# Mutating an antibody Fv against DUF3368

The target was DUF3368, possibly a single domain of it: MIVSNTTPISNFLHLNRIDILQHMFKQIHIPPAVKHEIEVSFSDHGKWRQCLKDEFFIIHDVKYPLLVRQLLLQLHPGEAEALCLCMENNAKLCLLDDKDARNAAELNKIPVTGTLGILIQAKKKEIIESVTYFMDELKNRHHFWISKSMYKKVLIISGEN

The starting Fv, with heavy (H:) and light (L:) chains each numbered sequentially, was: VH: EVQLVQSGAEVKKPGESLKISCKGSGYTFTKYSIGWVRQMPGKGLEWMGIIDIKYNSPRYSPSFQGQVTISADKSISTAYLQWSSLKASDTAMYYCARYDPRIRAYDFWGQGTLVTVSS VL: DIVMTQSPDSLAVSLGERATINCKSSQSLYYSGYAVNYLAWYQQKPGQPPKLLIYWASIRYSGVPDRFSGSGSGTDFTLTISSLQAEDVAVYYCQQSLEEPQTFGQGTKVEIK

Every structure and binding outcome here was computed, and none was measured.

## Round 1: L:I59H

L:I59, in CDR-L2, only grazed the target's R69. With histidine in its place, the design was predicted to bind more weakly, and the starting Fv remained the running best.

The variant could not be placed reliably on the target. A polar ring may suit this spot less than an aliphatic side chain, but so faint a contact did little to explain the loss.

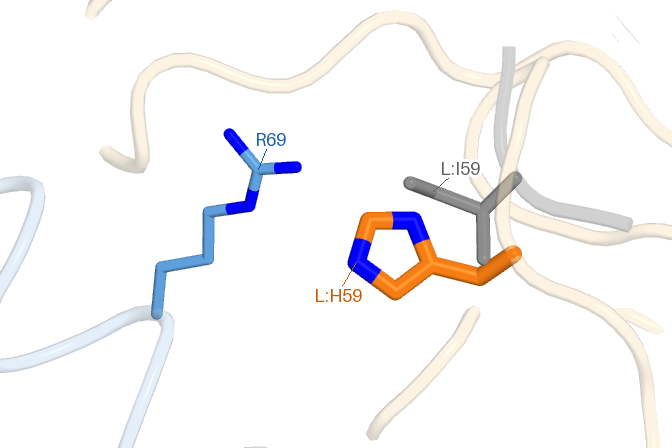
L:I59H beside R69, with the old side chain in gray, the new one in orange and target residues in blue. These views use one predicted model apiece and draw its polar contacts as dashes; the text follows the consensus of the predictions, so the two can differ.

## Round 2: H:P101L

H:P101, in CDR-H3, rested against the target's H76. The leucine variant was predicted to bind more tightly and became the running best.

H:L101 merely brushed the target's P77, so the contacts did not account for the gain. Proline restricts the backbone, and replacing it may have let the loop settle more comfortably around its neighbor H:R102, which lay against the target's L75 and H76.

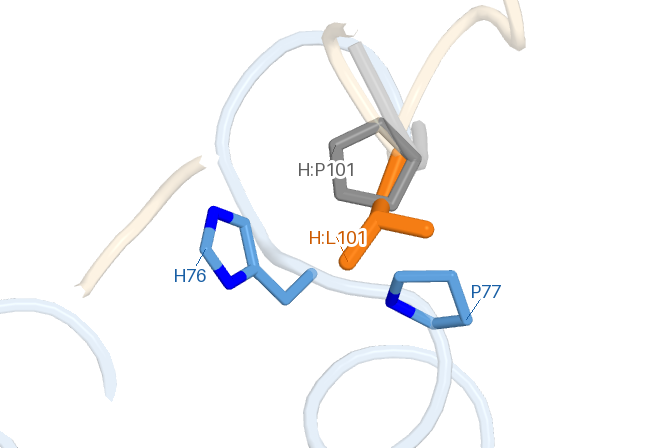
H:P101L with the target's H76 and P77.

## Round 3: L:Y55N

L:Y55, a framework residue just before CDR-L2, made glancing contact with the target's L73. Asparagine here gave a design predicted to bind far more weakly, and it was dropped.

No dependable binding position emerged. The loss was out of proportion to the old contact, which suggests an indirect role: the aromatic ring may have supported nearby side chains, such as L:W56, in a way that a small polar amide could not.

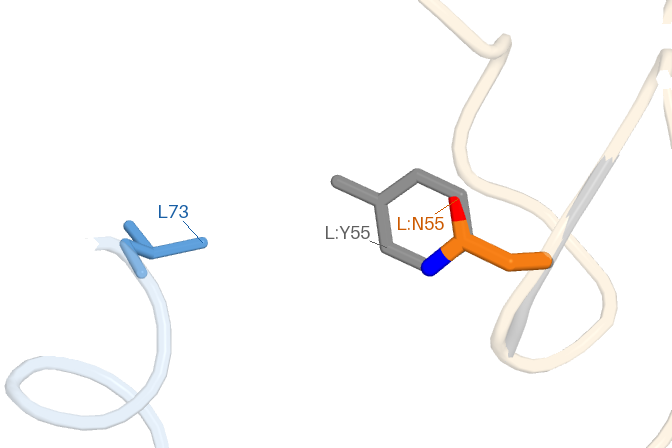
L:Y55N near the target's L73, with the variant laid onto the earlier design's pose.

## Round 4: L:Y61F

L:Y61, in CDR-L2, had no lasting contact with the target. The mutant was predicted to bind about as tightly as the running best and was not kept.

L:F61 stayed clear of the target too. The mutation removed only a hydroxyl, which apparently had no part in the interface.

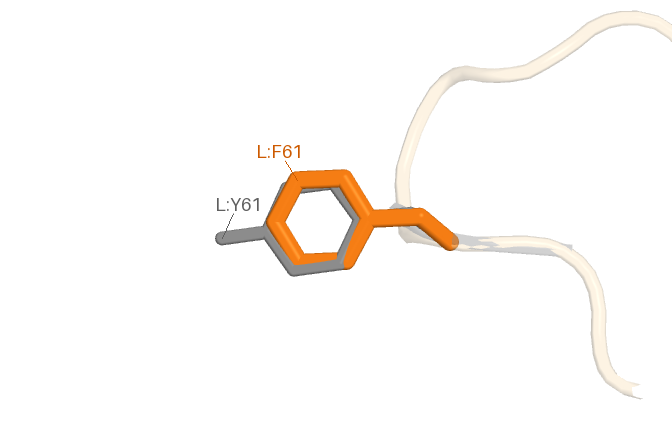
L:Y61F, with no target residue close enough to be drawn.

## Round 5: L:Y34S

L:Y34, in CDR-L1, packed against the target's V68, L72 and E81 and hydrogen-bonded to E81. The serine variant was predicted to bind more weakly, leaving the running best unchanged.

L:S34 touched only V68, and the backbone hydrogen bond from L:A35 to the target's R69 disappeared. Elsewhere, L:Y31 picked up a hydrogen bond to E81, H:R59 replaced H:Y55 against the target's V40, and H:Y55 hydrogen-bonded to the target's T7. These shifts evidently did not compensate. Serine has a hydroxyl, but probably lacked the bulk to cover the hydrophobic patch and the length to reach E81.

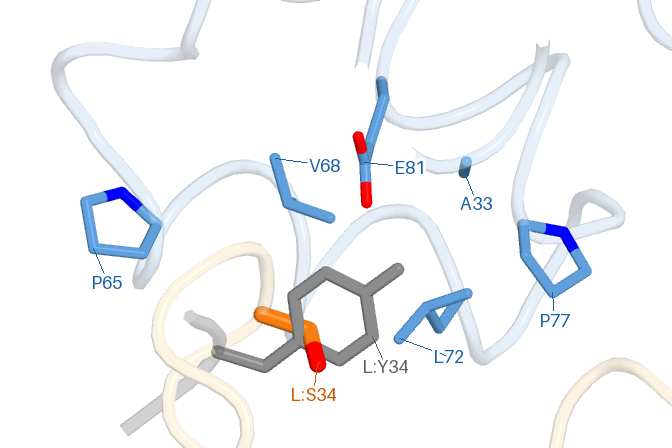
L:Y34S among target residues including V68, L72 and E81.

## Round 6: H:K31N + H:Y55K + L:A35W + L:W56E

H:K31, in CDR-H1, formed salt bridges with the target's D98 and D100 and a backbone hydrogen bond to its H76. H:Y55, in CDR-H2, lay against the target's V40. L:A35 touched the target's P65 and hydrogen-bonded through its backbone to R69, while L:W56, in CDR-L2, covered R69, L72 and L73. Mutated together, they gave a design predicted to bind far more weakly, which was discarded.

The modelling found no convincing complex. The set removed a positive charge beside aspartates, put charges against hydrophobic surfaces and added bulk at a close backbone contact. Any of these could have hurt, and their shares could not be separated.

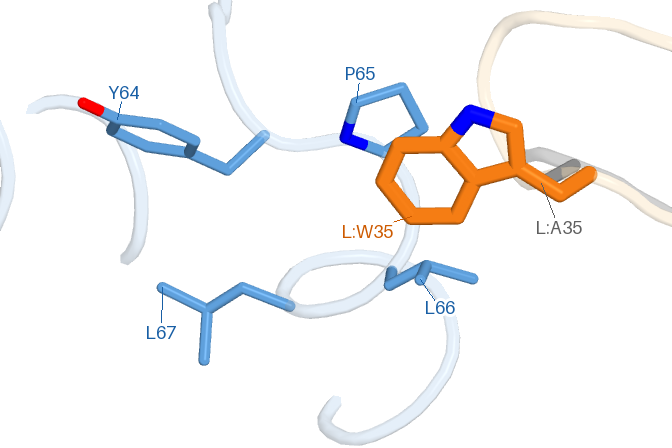
L:A35W near the target's Y64, P65, L66 and L67, with the variant laid onto the earlier design's pose.

## Round 7: L:G33R + L:Y61F

L:G33, in CDR-L1, just skimmed the target's P65, and L:Y61 still had no steady partner. This pair was predicted to bind far more tightly, and both mutations entered the running best.

L:R33 packed against the target's P32 and formed salt bridges with its D61 and E81, while L:F61 remained out of contact. Because L:Y61F alone had made no appreciable difference, the arginine very likely supplied the gain. Its long side chain and positively charged tip could reach acidic groups that glycine had left unused.

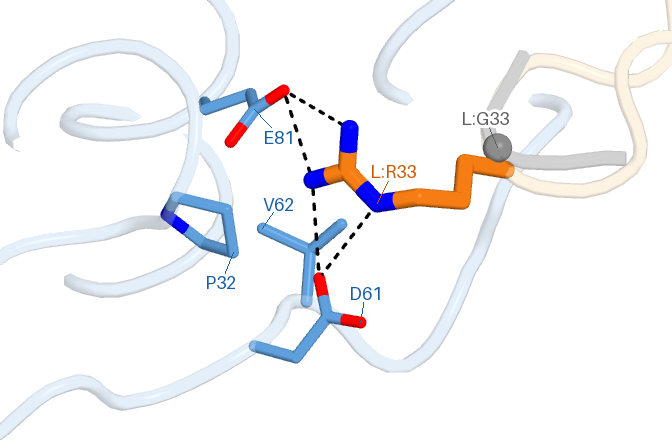
L:G33R with the target's P32, D61, V62 and E81.

## Round 8: H:S33D + H:D52N + H:S57A + L:Y55F

Neither H:S33 in CDR-H1 nor H:D52 in CDR-H2 held a steady target contact. H:S57, also in CDR-H2, lightly touched the target's V40, as L:Y55 did its L73. The combination was predicted to bind more tightly, so all four mutations were carried into the running best.

H:A57 still only grazed V40, and the other new residues made no consistent target contact. However, the unchanged H:K54 gained a salt bridge with the target's E37. Moving a negative charge from H:52 to H:33 may have freed that lysine, though no single mutation could be credited. The tolerance of L:F55, unlike asparagine, fitted the idea that the ring mattered there more than the hydroxyl.

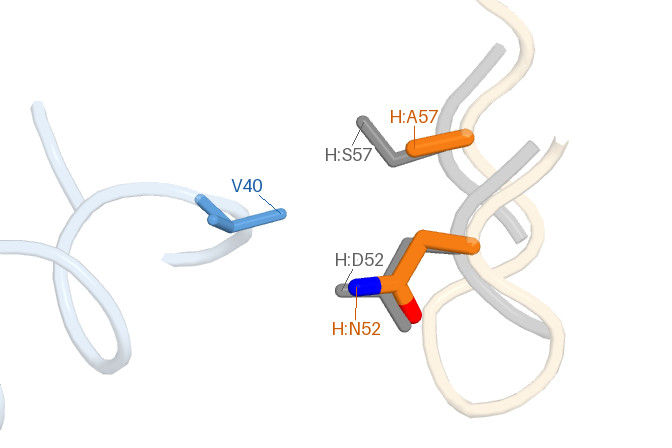
H:S57A and H:D52N with the target's V40.

## Round 9: L:Y34V + L:W56E

L:Y34 lay across the target's V68, L72 and E81, hydrogen-bonding to the last, and L:W56 lay across R69, L72 and L73. Replacing both produced a design predicted to bind far more weakly, and the running best stood.

Its placement on the target was too uncertain to read contacts from. Both aromatic rings covering L72 were gone, which probably stripped the hydrophobic center of the interface. Glutamate might in principle have paired with R69, but it could not offer tryptophan's broad surface to the leucines.

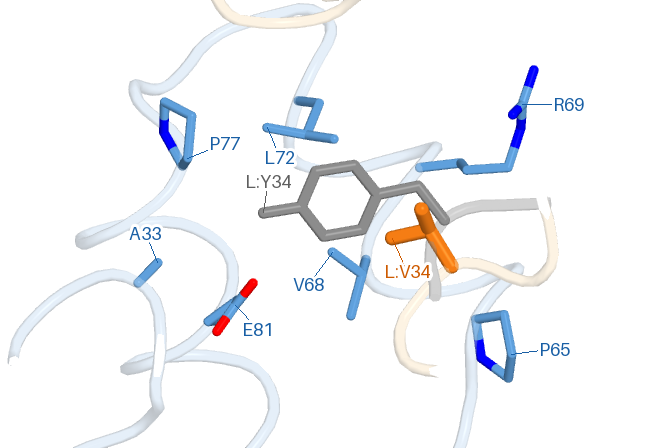
L:Y34V among target residues including V68, R69, L72 and E81.

## Round 10: H:R102Y + L:A35P

H:R102, in CDR-H3, hydrogen-bonded to the backbone of the target's L73 and packed against its L75 and H76. L:A35 made its own backbone hydrogen bond to the target's R69. The double mutant was predicted to bind far more weakly and was set aside.

No trustworthy pose was obtained. A rigid ring may have been unable to reach the L73 backbone as arginine did, while proline has no amide hydrogen and could have distorted CDR-L1. Either mutation, or both, may have been responsible.

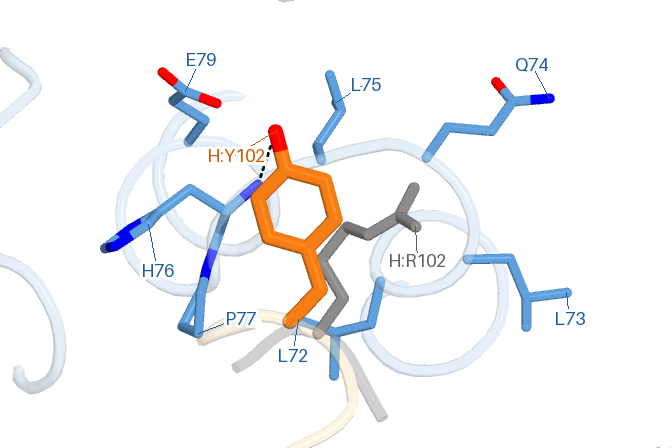
H:R102Y near target residues including L73, L75 and H76.

## Round 11: L:R33G + L:Y34S + L:A35V + L:I59L

In CDR-L1, L:R33 touched the target's P32 and paired with D61 and E81, L:Y34 engaged V68, L72 and E81, and the L:A35 backbone bonded to R69. L:I59 sat at the fringe of R69. With all four mutated, the design was predicted to bind far more weakly, so none was retained.

The complex could not be modelled with confidence. Reverting to glycine undid the likely source of the round 7 gain, and L:Y34S had already been unfavorable alone. Those losses could plausibly explain the result, leaving the effects of L:A35V and L:I59L unknown.

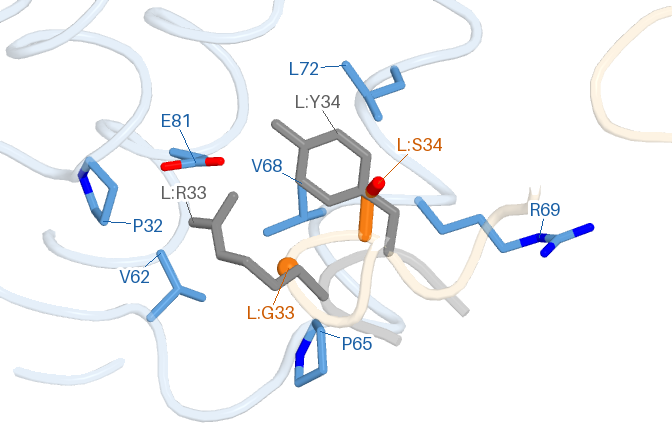
L:Y34S and L:R33G among target residues including P32, V68, L72 and E81.

## Round 12: H:K31T

H:K31 at this stage made a salt bridge with the target's D98 and a backbone hydrogen bond to its H76. The threonine variant was predicted to bind more weakly and did not displace the running best.

H:T31 kept the hydrogen bond, which needed only the main chain, but lost the salt bridge. This pointed to lysine's charge and reach as its useful contribution.

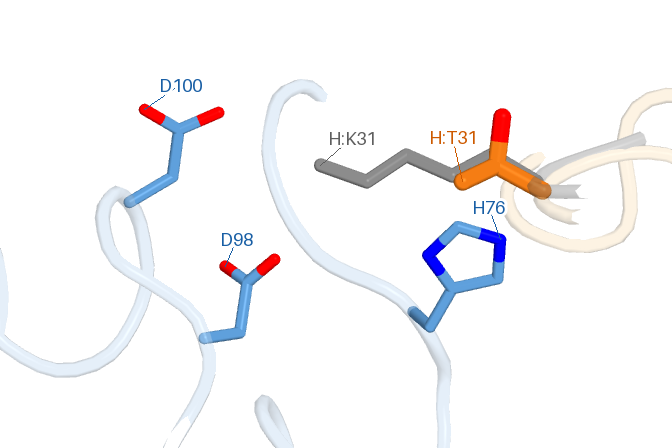
H:K31T with the target's H76, D98 and D100.

## Round 13: L:Y34V

L:Y34, with its packing against the target's V68, L72 and E81 and its hydrogen bond to E81, was this time mutated alone. The result was predicted to bind far more weakly, and the tyrosine stayed.

The Fv adopted a different pose, with L:V34 against the target's H143. This single mutation was thus enough to unseat it, even with L:W56 intact. Serine had offered a hydroxyl and valine a small hydrophobic group, but the site seemed to need tyrosine's combination of a long ring and a polar tip.

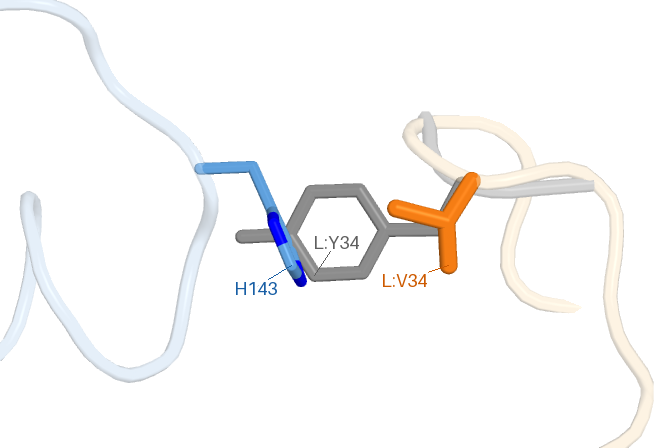
L:Y34V and the target's H143, with the old binder laid onto the new pose.

## Round 14: H:Y55S + H:A57G + H:R102F + L:Y34K

H:Y55 now packed against the target's E37 and V40 and hydrogen-bonded to E37, while H:A57 grazed V40. H:R102 held the target's L73 backbone, L75 and H76, and L:Y34 held its V68, L72 and E81. This set was predicted to bind far more weakly and was not adopted.

No reliable arrangement was found. Phenylalanine could not make arginine's side-chain hydrogen bond, and serine and lysine lacked the tyrosines' flat packing faces. With several contacts disturbed at once, no one mutation could be blamed.

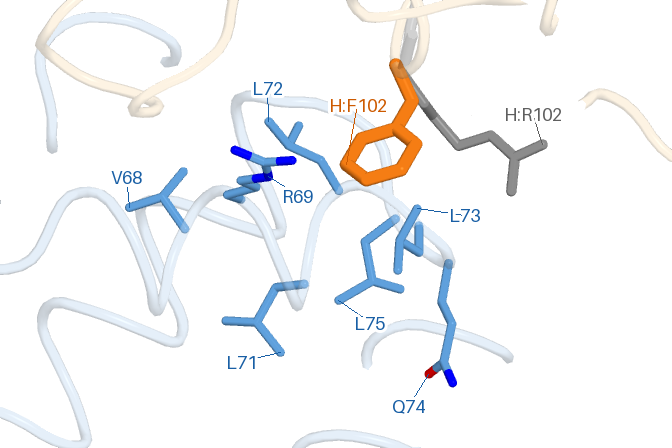
H:R102F near target residues including L72, L73 and L75, with the variant laid onto the earlier design's pose.

## The final design

The best design overall came from round 8 and carried H:S33D + H:D52N + H:S57A + H:P101L + L:G33R + L:Y55F + L:Y61F. It was predicted to bind far more tightly than the starting Fv, with a confidently modelled interface.

Its sequence was: VH: EVQLVQSGAEVKKPGESLKISCKGSGYTFTKYDIGWVRQMPGKGLEWMGIINIKYNAPRYSPSFQGQVTISADKSISTAYLQWSSLKASDTAMYYCARYDLRIRAYDFWGQGTLVTVSS VL: DIVMTQSPDSLAVSLGERATINCKSSQSLYYSRYAVNYLAWYQQKPGQPPKLLIFWASIRFSGVPDRFSGSGSGTDFTLTISSLQAEDVAVYYCQQSLEEPQTFGQGTKVEIK

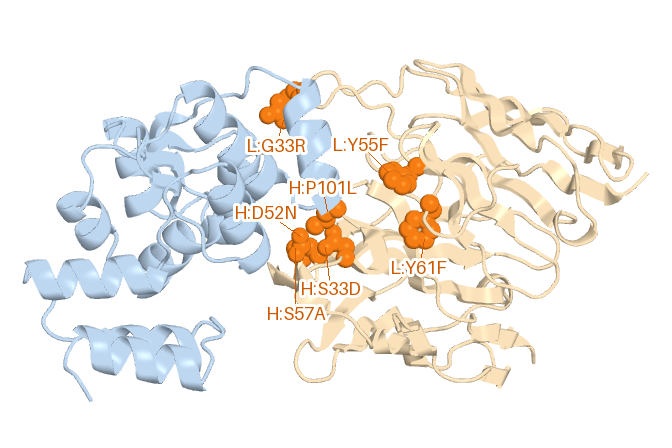
The whole final complex, with the target in pale blue, the binder in pale orange and side chains that differ from the start as orange spheres.

## What DUF3368 wants from a binder

The predictions favored aromatic cover for the target's helical V68, R69, L72 and L73. The clearest case was tyrosine at L:34, which also hydrogen-bonded to E81. Tryptophan at L:56 covered the adjoining surface, beside L:A35 and L:V36 at R69. H:R102 held the L73 backbone and the L75 and H76 loop, and H:Y55 covered E37 and V40. The evidence for keeping L:W56, L:A35, H:R102 and H:Y55 came only from their contacts and from combined mutations.

Around this center, the predictions favored long, positively charged side chains facing the target's acids: arginine at L:33 for D61 and E81, lysine at H:31 for D98 and, less directly tested, lysine at H:54 for E37. They also favored leucine over proline at H:101, an aromatic ring at L:55 and isoleucine over histidine at L:59, although direct contacts explained little there.

The changes to avoid, by these predictions, were shrinking L:Y34, removing the charge at L:33 or H:31, putting a small polar residue at L:55, and replacing several established contact residues at once.